The target is LALA0S15e01816g1_1, a protein from the yeast family Saccharomycetaceae. Its site runs from a helix near the N-terminus, across neighbouring strands and loops, to a further helix.

Target sequence: MSLFRTLQSRPRIITLFTHDVASKPSTLIMQQLRAGSSDKYEIEVHTKFPTLDQLKYMNGINSAALQAQVPNLSTLLLKDTTYETFNKDLKKCVSLKSWNSSSSLWVDWEKQKLGNDASSIKSALESV

Starting 64-residue minibinder: GPKKVSKKELKKVIKKAYRILIRTGQSEKAKKFEKVFQEFLKKQPKEFEEEAVDELLEKFLKNQ

The predicted pose of the binder on its target:
């Protein structure tokens, strides 16, 4: 099968950005994701802080939810791509106050949706 | 046989491929990908050869 047809048929990816997969915010989001149809999307777990370009992309989707997850978002958006926070381990980002430990961030890249709690992913999966 | 893809189908897959590159942290490649495919889309009004599309996609997604 050609790469075009492989990409055309590939289930979409929903990414959970989390400092700790076992944390309550993460497990609540994961419960909603696993209850959804697995043939419609795959779940990716990501434990590193977004790159600057990823952060810019997410900010265009839902800046309010992103700001709640990333307290210093406005400062980070002005930084160079090599700034130390980008790609840093999220556990370290929690201690540096660059990542909110009380929530986790889910991103549906293809549907261009994003949130930081279980109710938002539940609502996103129920729409359409 | 030689397969064709519509401009509509191609635009959807280009967006998916772009989001794969963004998701995997390959932002400079994503920018180049977008520029290359914008020019590619201008070359035909309605349909594209699947093999030509595949060759171009492989430059960005298969040979990392």
């Amino acid at each position: 099968m050609s790469l075009f047809r492989t990409l055309q048929s590939r289930p979409r990816i929903i990414t959970l950005f989390t400092h700790d997969v076992a944390s309550k915010p993460s497990t609540l989001i994961m419960q909603q994701l696993r209850a959804g149809s697995s043939d419609k999307y795959e779940i990716e777990v990501h434990t590193k802080f977004p790159t600057l370009d990823q952060l810019k992309y997410m900010n265009g989707i839902n800046s309010a939810a992103l700001q709640a997850q990333v307290p210093n978002l406005s400062t980070l958006l002005l930084k160079d791509t090599t700034y130390e926070t980008f790609n840093k381990d999220l556990k370290k980002c929690v201690s540096l106050k660059s990542w909110n430990s009380s929530s986790s961030l889910w991103v549906d890249w293809e549907k261009q949706k994003l949130g930081n709690d279980a109710s938002s992913i539940k609502s996103a999966l129920e729409s359409v | 046989g030689p397969k064709k893809v519509s401009k509509k189908e191609l635009k959807k897959v280009i967006k998916k491929a772009y989001r794969i590159l963004i998701r995997t942290g390959q932002s400079e490649k994503a920018k180049k990908f977008e520029k290359v495919f914008q020019e590619f889309l201008k070359k035909q009004p309605k349909e594209f050869e699947e093999e030509a599309v595949d060759e171009l996609l492989e430059k960005f997604l298969k040979n990392q």

All structures and effects on binding described here are computational predictions, not measurements.

In the starting complex, binder V5, V13, V53 and L57 surround target F4, with V13 and L57 also reaching target L7. Nearby, binder E9 and E50 form salt bridges with target R5. Further along the binder's first helix, K16 and R23 pair with target E110 and E44, respectively. Each mutant is made from, and compared with, the best design so far, called the parent sequence.

Once R23→K and L57→Y are introduced into the binder, the predicted interaction weakens. Lysine preserves arginine's salt bridge to target E44 and its contacts with target I13 and W109. In the third helix, however, leucine lies against target L3, F4 and L7, whereas tyrosine retains only L3. A poor fit of the aromatic ring is the likelier cause, although the substitutions are not tested separately.

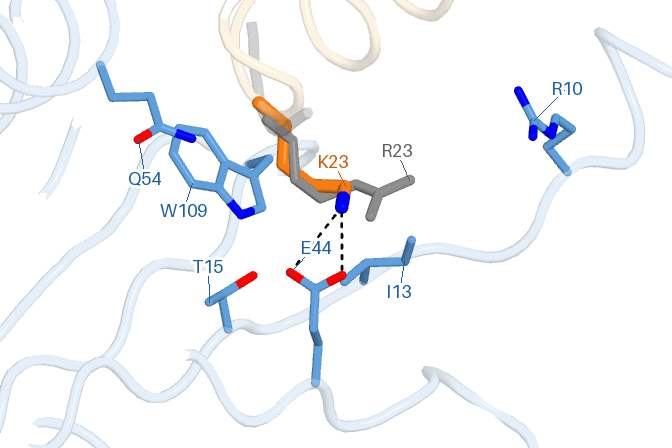
Binder R23→K near target I13, E44, Q54 and W109, with the old side chain gray, the new one orange and target residues blue. Throughout, dashed lines are the polar contacts of just the one model drawn; the description keeps to bonds found in a majority of the models.

Judged against the parent sequence, E50→W with L57→W confers greatly diminished predicted binding. Binder W50 rests against target R5 but cannot replace glutamate's salt bridge, and the hydrogen bond to target S2 disappears. Binder W57 keeps target F4 while losing L3 and L7. The large rings apparently cost the third helix both polar pairing and fit.

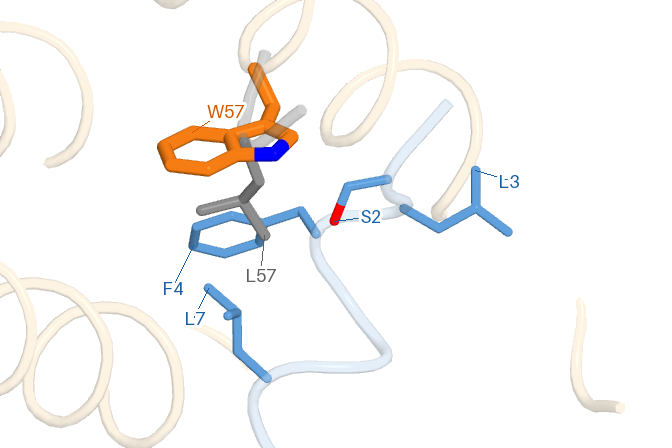
Binder L57→W beside target S2, L3, F4 and L7.

The mutant carrying K16→Y and R23→M is predicted to associate far less readily than the parent sequence. The substitutions remove the positive charges that pair with target E110 and E44, a plausible reason for the decline. The mutant cannot be placed reliably on the target, so its new contacts are unknown.

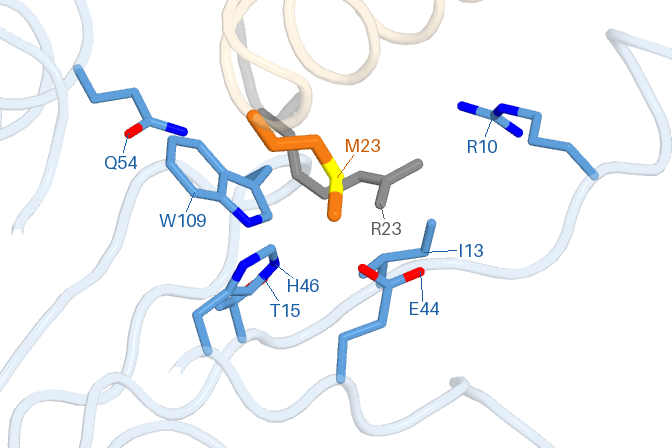
Binder R23→M with target I13, E44, Q54 and W109.

The expectation for E50→Q with L57→S is much weaker binding. Neutral glutamine touches target F4 in place of bonding to S2 and R5, and the small serine reaches only target L3. Binder L61 also loses target L7. Charge pairing and nonpolar fit again seem to suffer together.

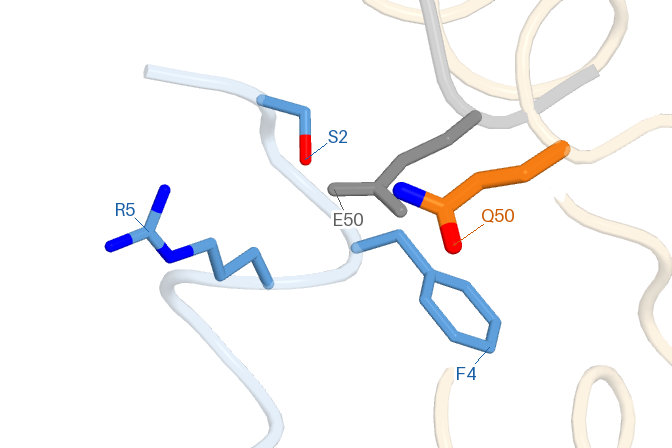
Binder E50→Q near target S2, F4 and R5.

If V13→T and L57→Y are applied, modelled binding goes down. Threonine, similar in shape to valine, maintains the first helix's contacts with target F4, L7 and Q8 and adds a hydrogen bond to Q8, while binder E9 loses its own. Binder Y57 again gives up target F4 and L7, which supports the inference that tyrosine fits this patch poorly.

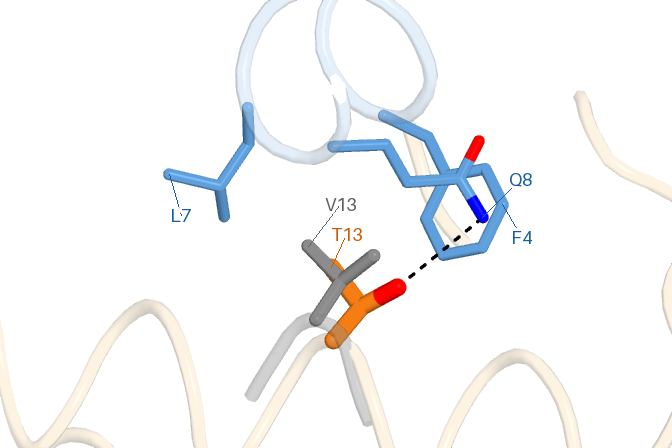
Binder V13→T beside target F4, L7 and Q8.

With L10→Y and D54→P in place, the computed interaction weakens sharply. Tyrosine engages target F4, which leucine only grazes. Proline, however, forfeits aspartate's hydrogen bonds to target S2 and the backbone of L3 and F4, and makes no lasting contact. Aspartate suits the exposed backbone amides at the start of a target helix; proline cannot fill that role and may also distort the binder's third helix.

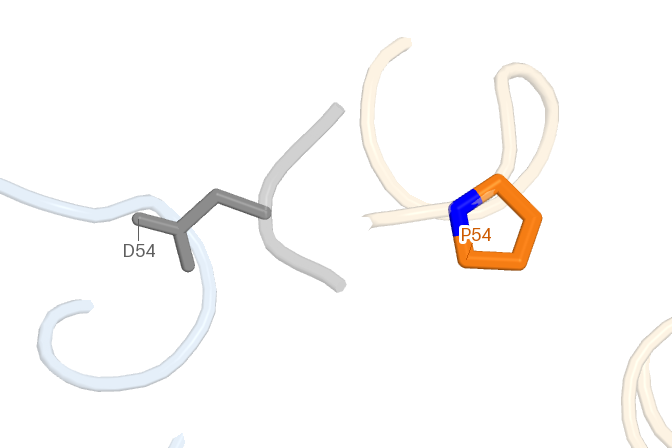
Binder D54→P, with the old binder laid onto the new pose and no target residue close enough to draw.

Relative to the parent sequence, V5→W with E9→Y gives much poorer predicted binding. Tryptophan, on the binder's strand, keeps target F4 and adds contact with R5. Tyrosine, in the first helix, still hydrogen-bonds to target Q8 but lacks glutamate's salt bridge to target R5. The added aromatic surface does not appear to compensate for the missing charge.

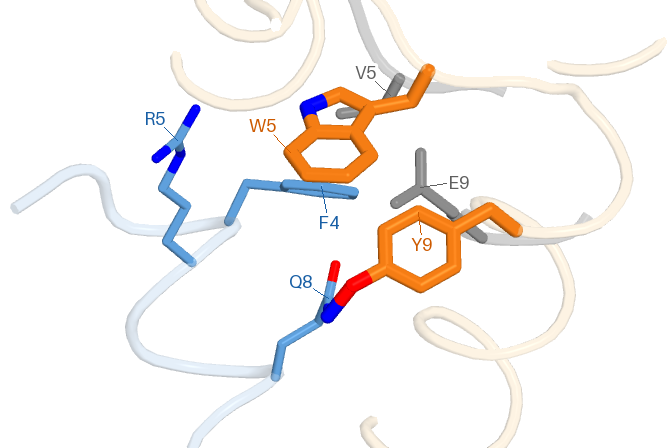
Binder E9→Y and V5→W near target F4, R5 and Q8.

The V5→Y, T24→L mutant is expected to associate less readily. Tyrosine retains valine's contact with target F4 and hydrogen-bonds to target R5, but R5 loses its salt bridge to binder E9. Replacing the valine may be what disturbs that pairing. Binder position 24 only brushes target Q54 with either side chain.

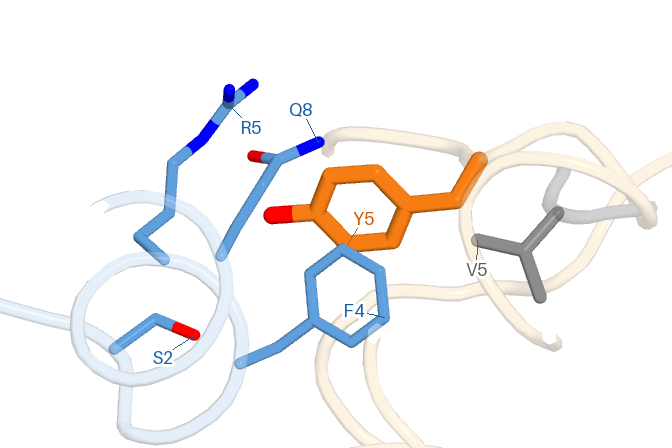
Binder V5→Y beside target S2, F4, R5 and Q8.

The prediction is that V5→L with V13→Y greatly weakens binding. Leucine still meets target F4, while tyrosine keeps target F4 and L7 but loses Q8. Binder E9, one helical turn from position 13, no longer bonds to target R5 or Q8, suggesting that the valines help keep this corner aligned.

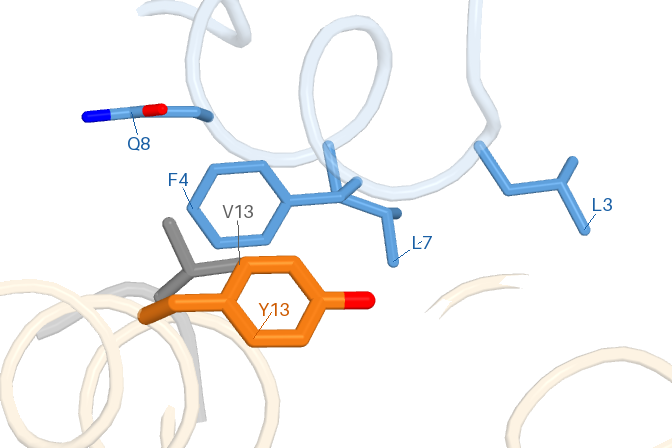
Binder V13→Y near target L3, F4, L7 and Q8.

If the binder receives V5→S and K16→Q, predicted binding falls steeply. Serine still touches target F4, although the salt bridge from binder E9 to target R5 is lost. Glutamine gives up lysine's salt bridge to target E110 and its hydrogen bond to the target R10 backbone. Position 16 probably needs both reach and positive charge.

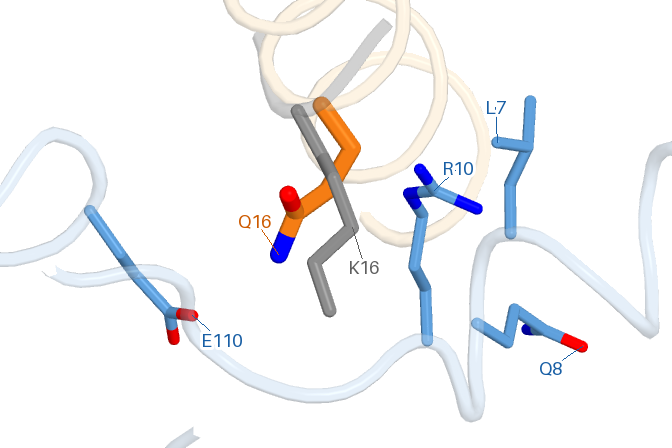
Binder K16→Q with target L7, Q8, R10 and E110.

Once I20→V and L57→F are introduced, the modelled interaction weakens. In the first helix, isoleucine lightly touches target L7 and R10, and the shorter valine only R10. Phenylalanine preserves leucine's contacts with target L3, F4 and L7. The contacts therefore explain little, although a flat ring may match this patch less closely than leucine does.

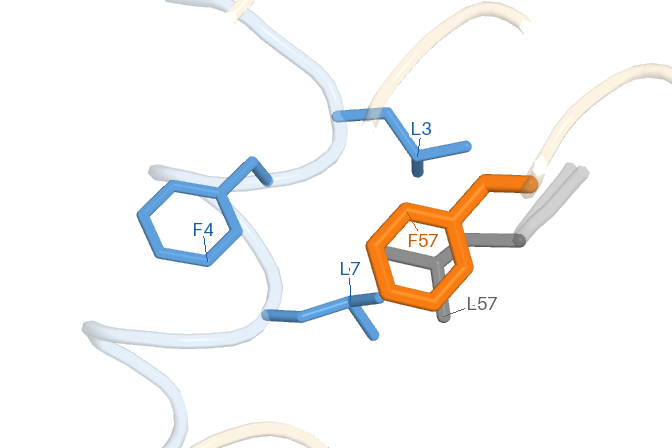
Binder L57→F beside target L3, F4 and L7.

Compared with the parent sequence, K16→R with I22→L confers improved predicted binding. Arginine keeps the salt bridge to target E110 and hydrogen-bonds to the backbone of target L7 and Q8 as well as R10. Its broad guanidinium group can serve several acceptors at once, which may explain the gain. Leucine may also contribute: it retains target Q54 and Y57 and exchanges W109 for D53. This mutant becomes the parent sequence.

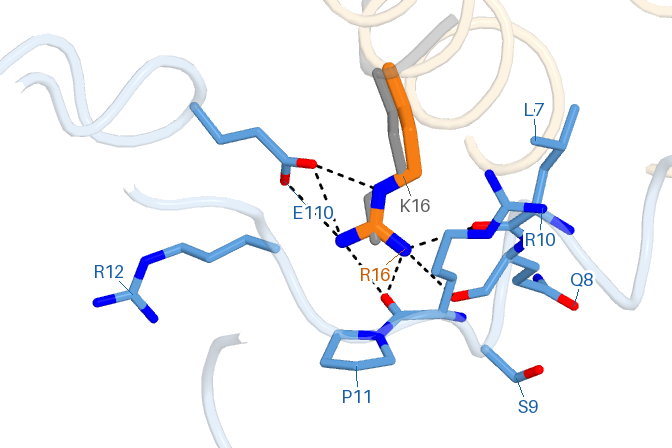
Binder K16→R among target L7, Q8, R10 and E110.

The mutant with S27→Y and K62→G is computed to associate far less readily than the new parent sequence. Serine, in the second helix, hydrogen-bonds to target D53; tyrosine touches D53 without that bond, perhaps because its hydroxyl sits too far out. Binder R16 also loses its bond to the target Q8 backbone. Binder position 62, in a loop, has no persistent target contact in either form.

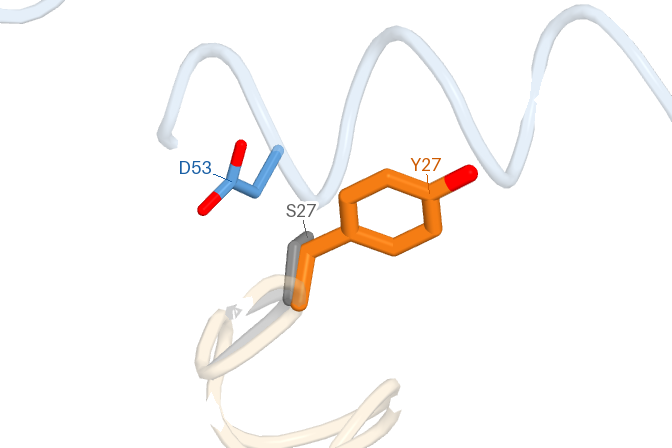
Binder S27→Y beside target D53, with the old binder laid onto the new pose.

The expectation for P2→I with K8→E is stronger binding. Neither position, in the binder's opening loop and first helix respectively, makes steady contact with the target before or after, so the contacts do not explain the result. An indirect effect on the lysine-rich N-terminal region is possible. Both substitutions join the parent sequence.

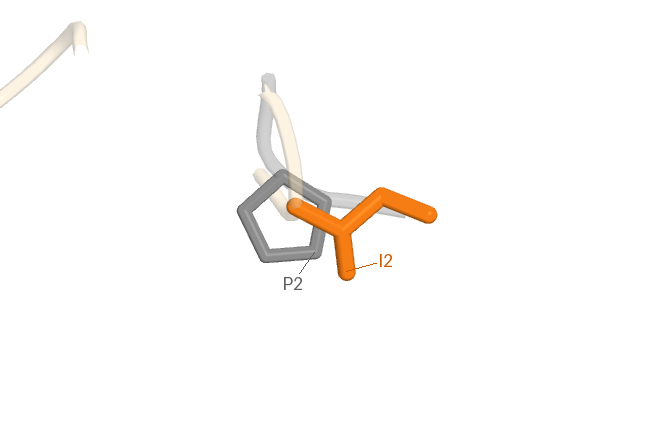
Binder P2→I, with no target residue close enough to draw.

If K4→M and R19→L are applied, predicted binding goes down. Position 4, on the binder's strand, only skims target R5 either way. Arginine at binder position 19 hydrogen-bonds to target Y57 and the E110 backbone, whereas leucine merely lies against target Y57, W109 and E110. Despite the aromatic neighbours, a hydrogen-bond donor seems preferable here.

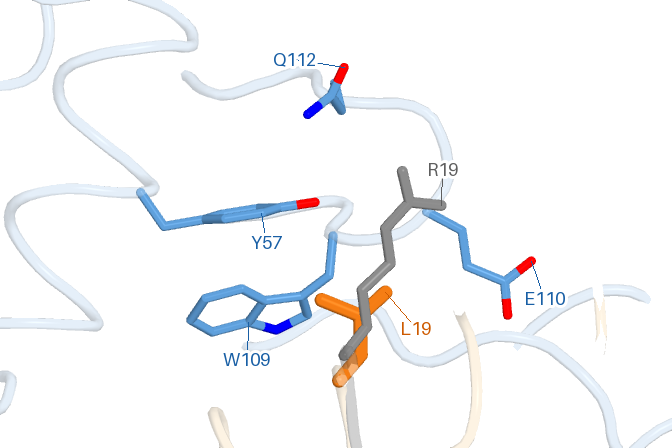
Binder R19→L near target Y57, W109, E110 and Q112.

With K15→F and K29→R in place, the computed interaction weakens greatly. Neither lysine, in the first and second helices respectively, has a lasting target contact; afterwards, phenylalanine just grazes target E110 and arginine remains unengaged. Binder R19 shifts its backbone bond from target E110 to W109, while binder L10 loses target F4 and binder L22 loses target D53. These rearrangements do not clearly account for so large a decline.

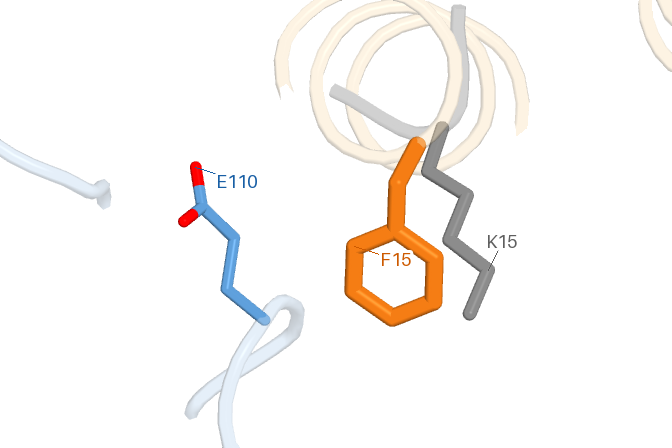
Binder K15→F near target E110.

Judged against the parent sequence, K12→E with E50→M confers diminished modelled binding. Position 12, in the binder's first helix, holds no target contact with either charge. Methionine lies against target S2, F4 and R5 but lacks glutamate's hydrogen bond to S2 and salt bridge to R5. As with tryptophan and glutamine, removing the negative charge here is the probable cost.

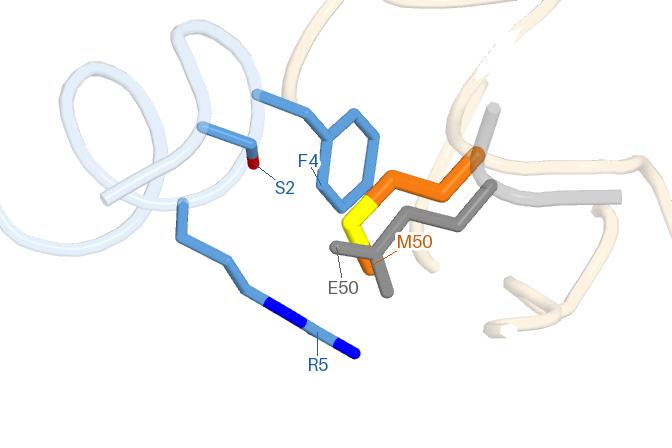
Binder E50→M beside target S2, F4 and R5.

The G1→S, K42→E mutant is predicted to associate less readily than the parent sequence. Neither the binder's first residue nor position 42, in its second helix, engages the target persistently before or after, leaving the outcome unexplained by contacts.

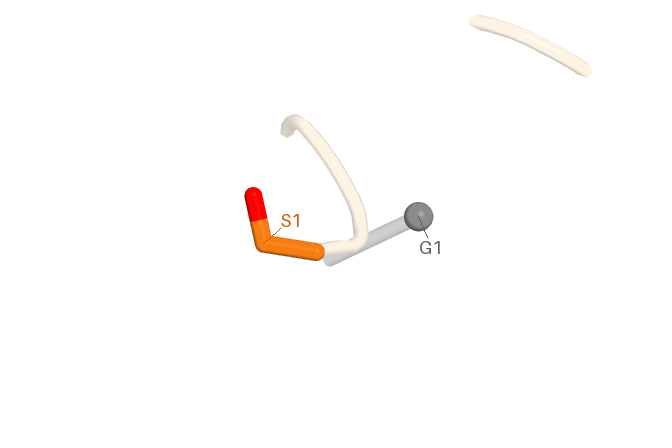
Binder G1→S, with no target residue close enough to draw.

The best design overall carries P2→I, K8→E, K16→R and I22→L. It is predicted to bind far better than the starting sequence, and its interface is modelled with confidence.

Final sequence: GIKKVSKEELKKVIKRAYRILLRTGQSEKAKKFEKVFQEFLKKQPKEFEEEAVDELLEKFLKNQ

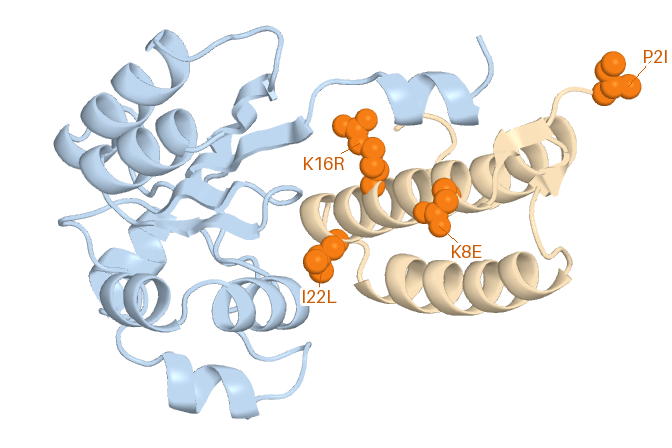
The whole final complex, with the target pale blue, the binder pale orange and the side chains that differ from the start as orange spheres.

The predictions favor a binder that covers target L3, F4 and L7 with aliphatic side chains: valine at positions 5, 13 and 53 and leucine at 10 and 57. Acidic residues suit the rim of this patch, where binder E9 and E50 pair with target R5 and binder D54 accepts a backbone hydrogen bond from the start of the target helix.

Further along, they favor long basic side chains: binder R16 for target E110 and the backbone of L7, Q8 and R10, binder R19 for target Y57 and the E110 backbone, and binder R23 for target E44. Binder L22 lies against target Y57 and W109, while binder S27 and K31 bond to target D53.

The changes to avoid are aromatic or small polar replacements around target F4, loss of the paired charges, proline at binder position 54, leucine at 19 and a bulky ring at 27. Because every mutant carries two substitutions, these preferences for individual positions remain inferences.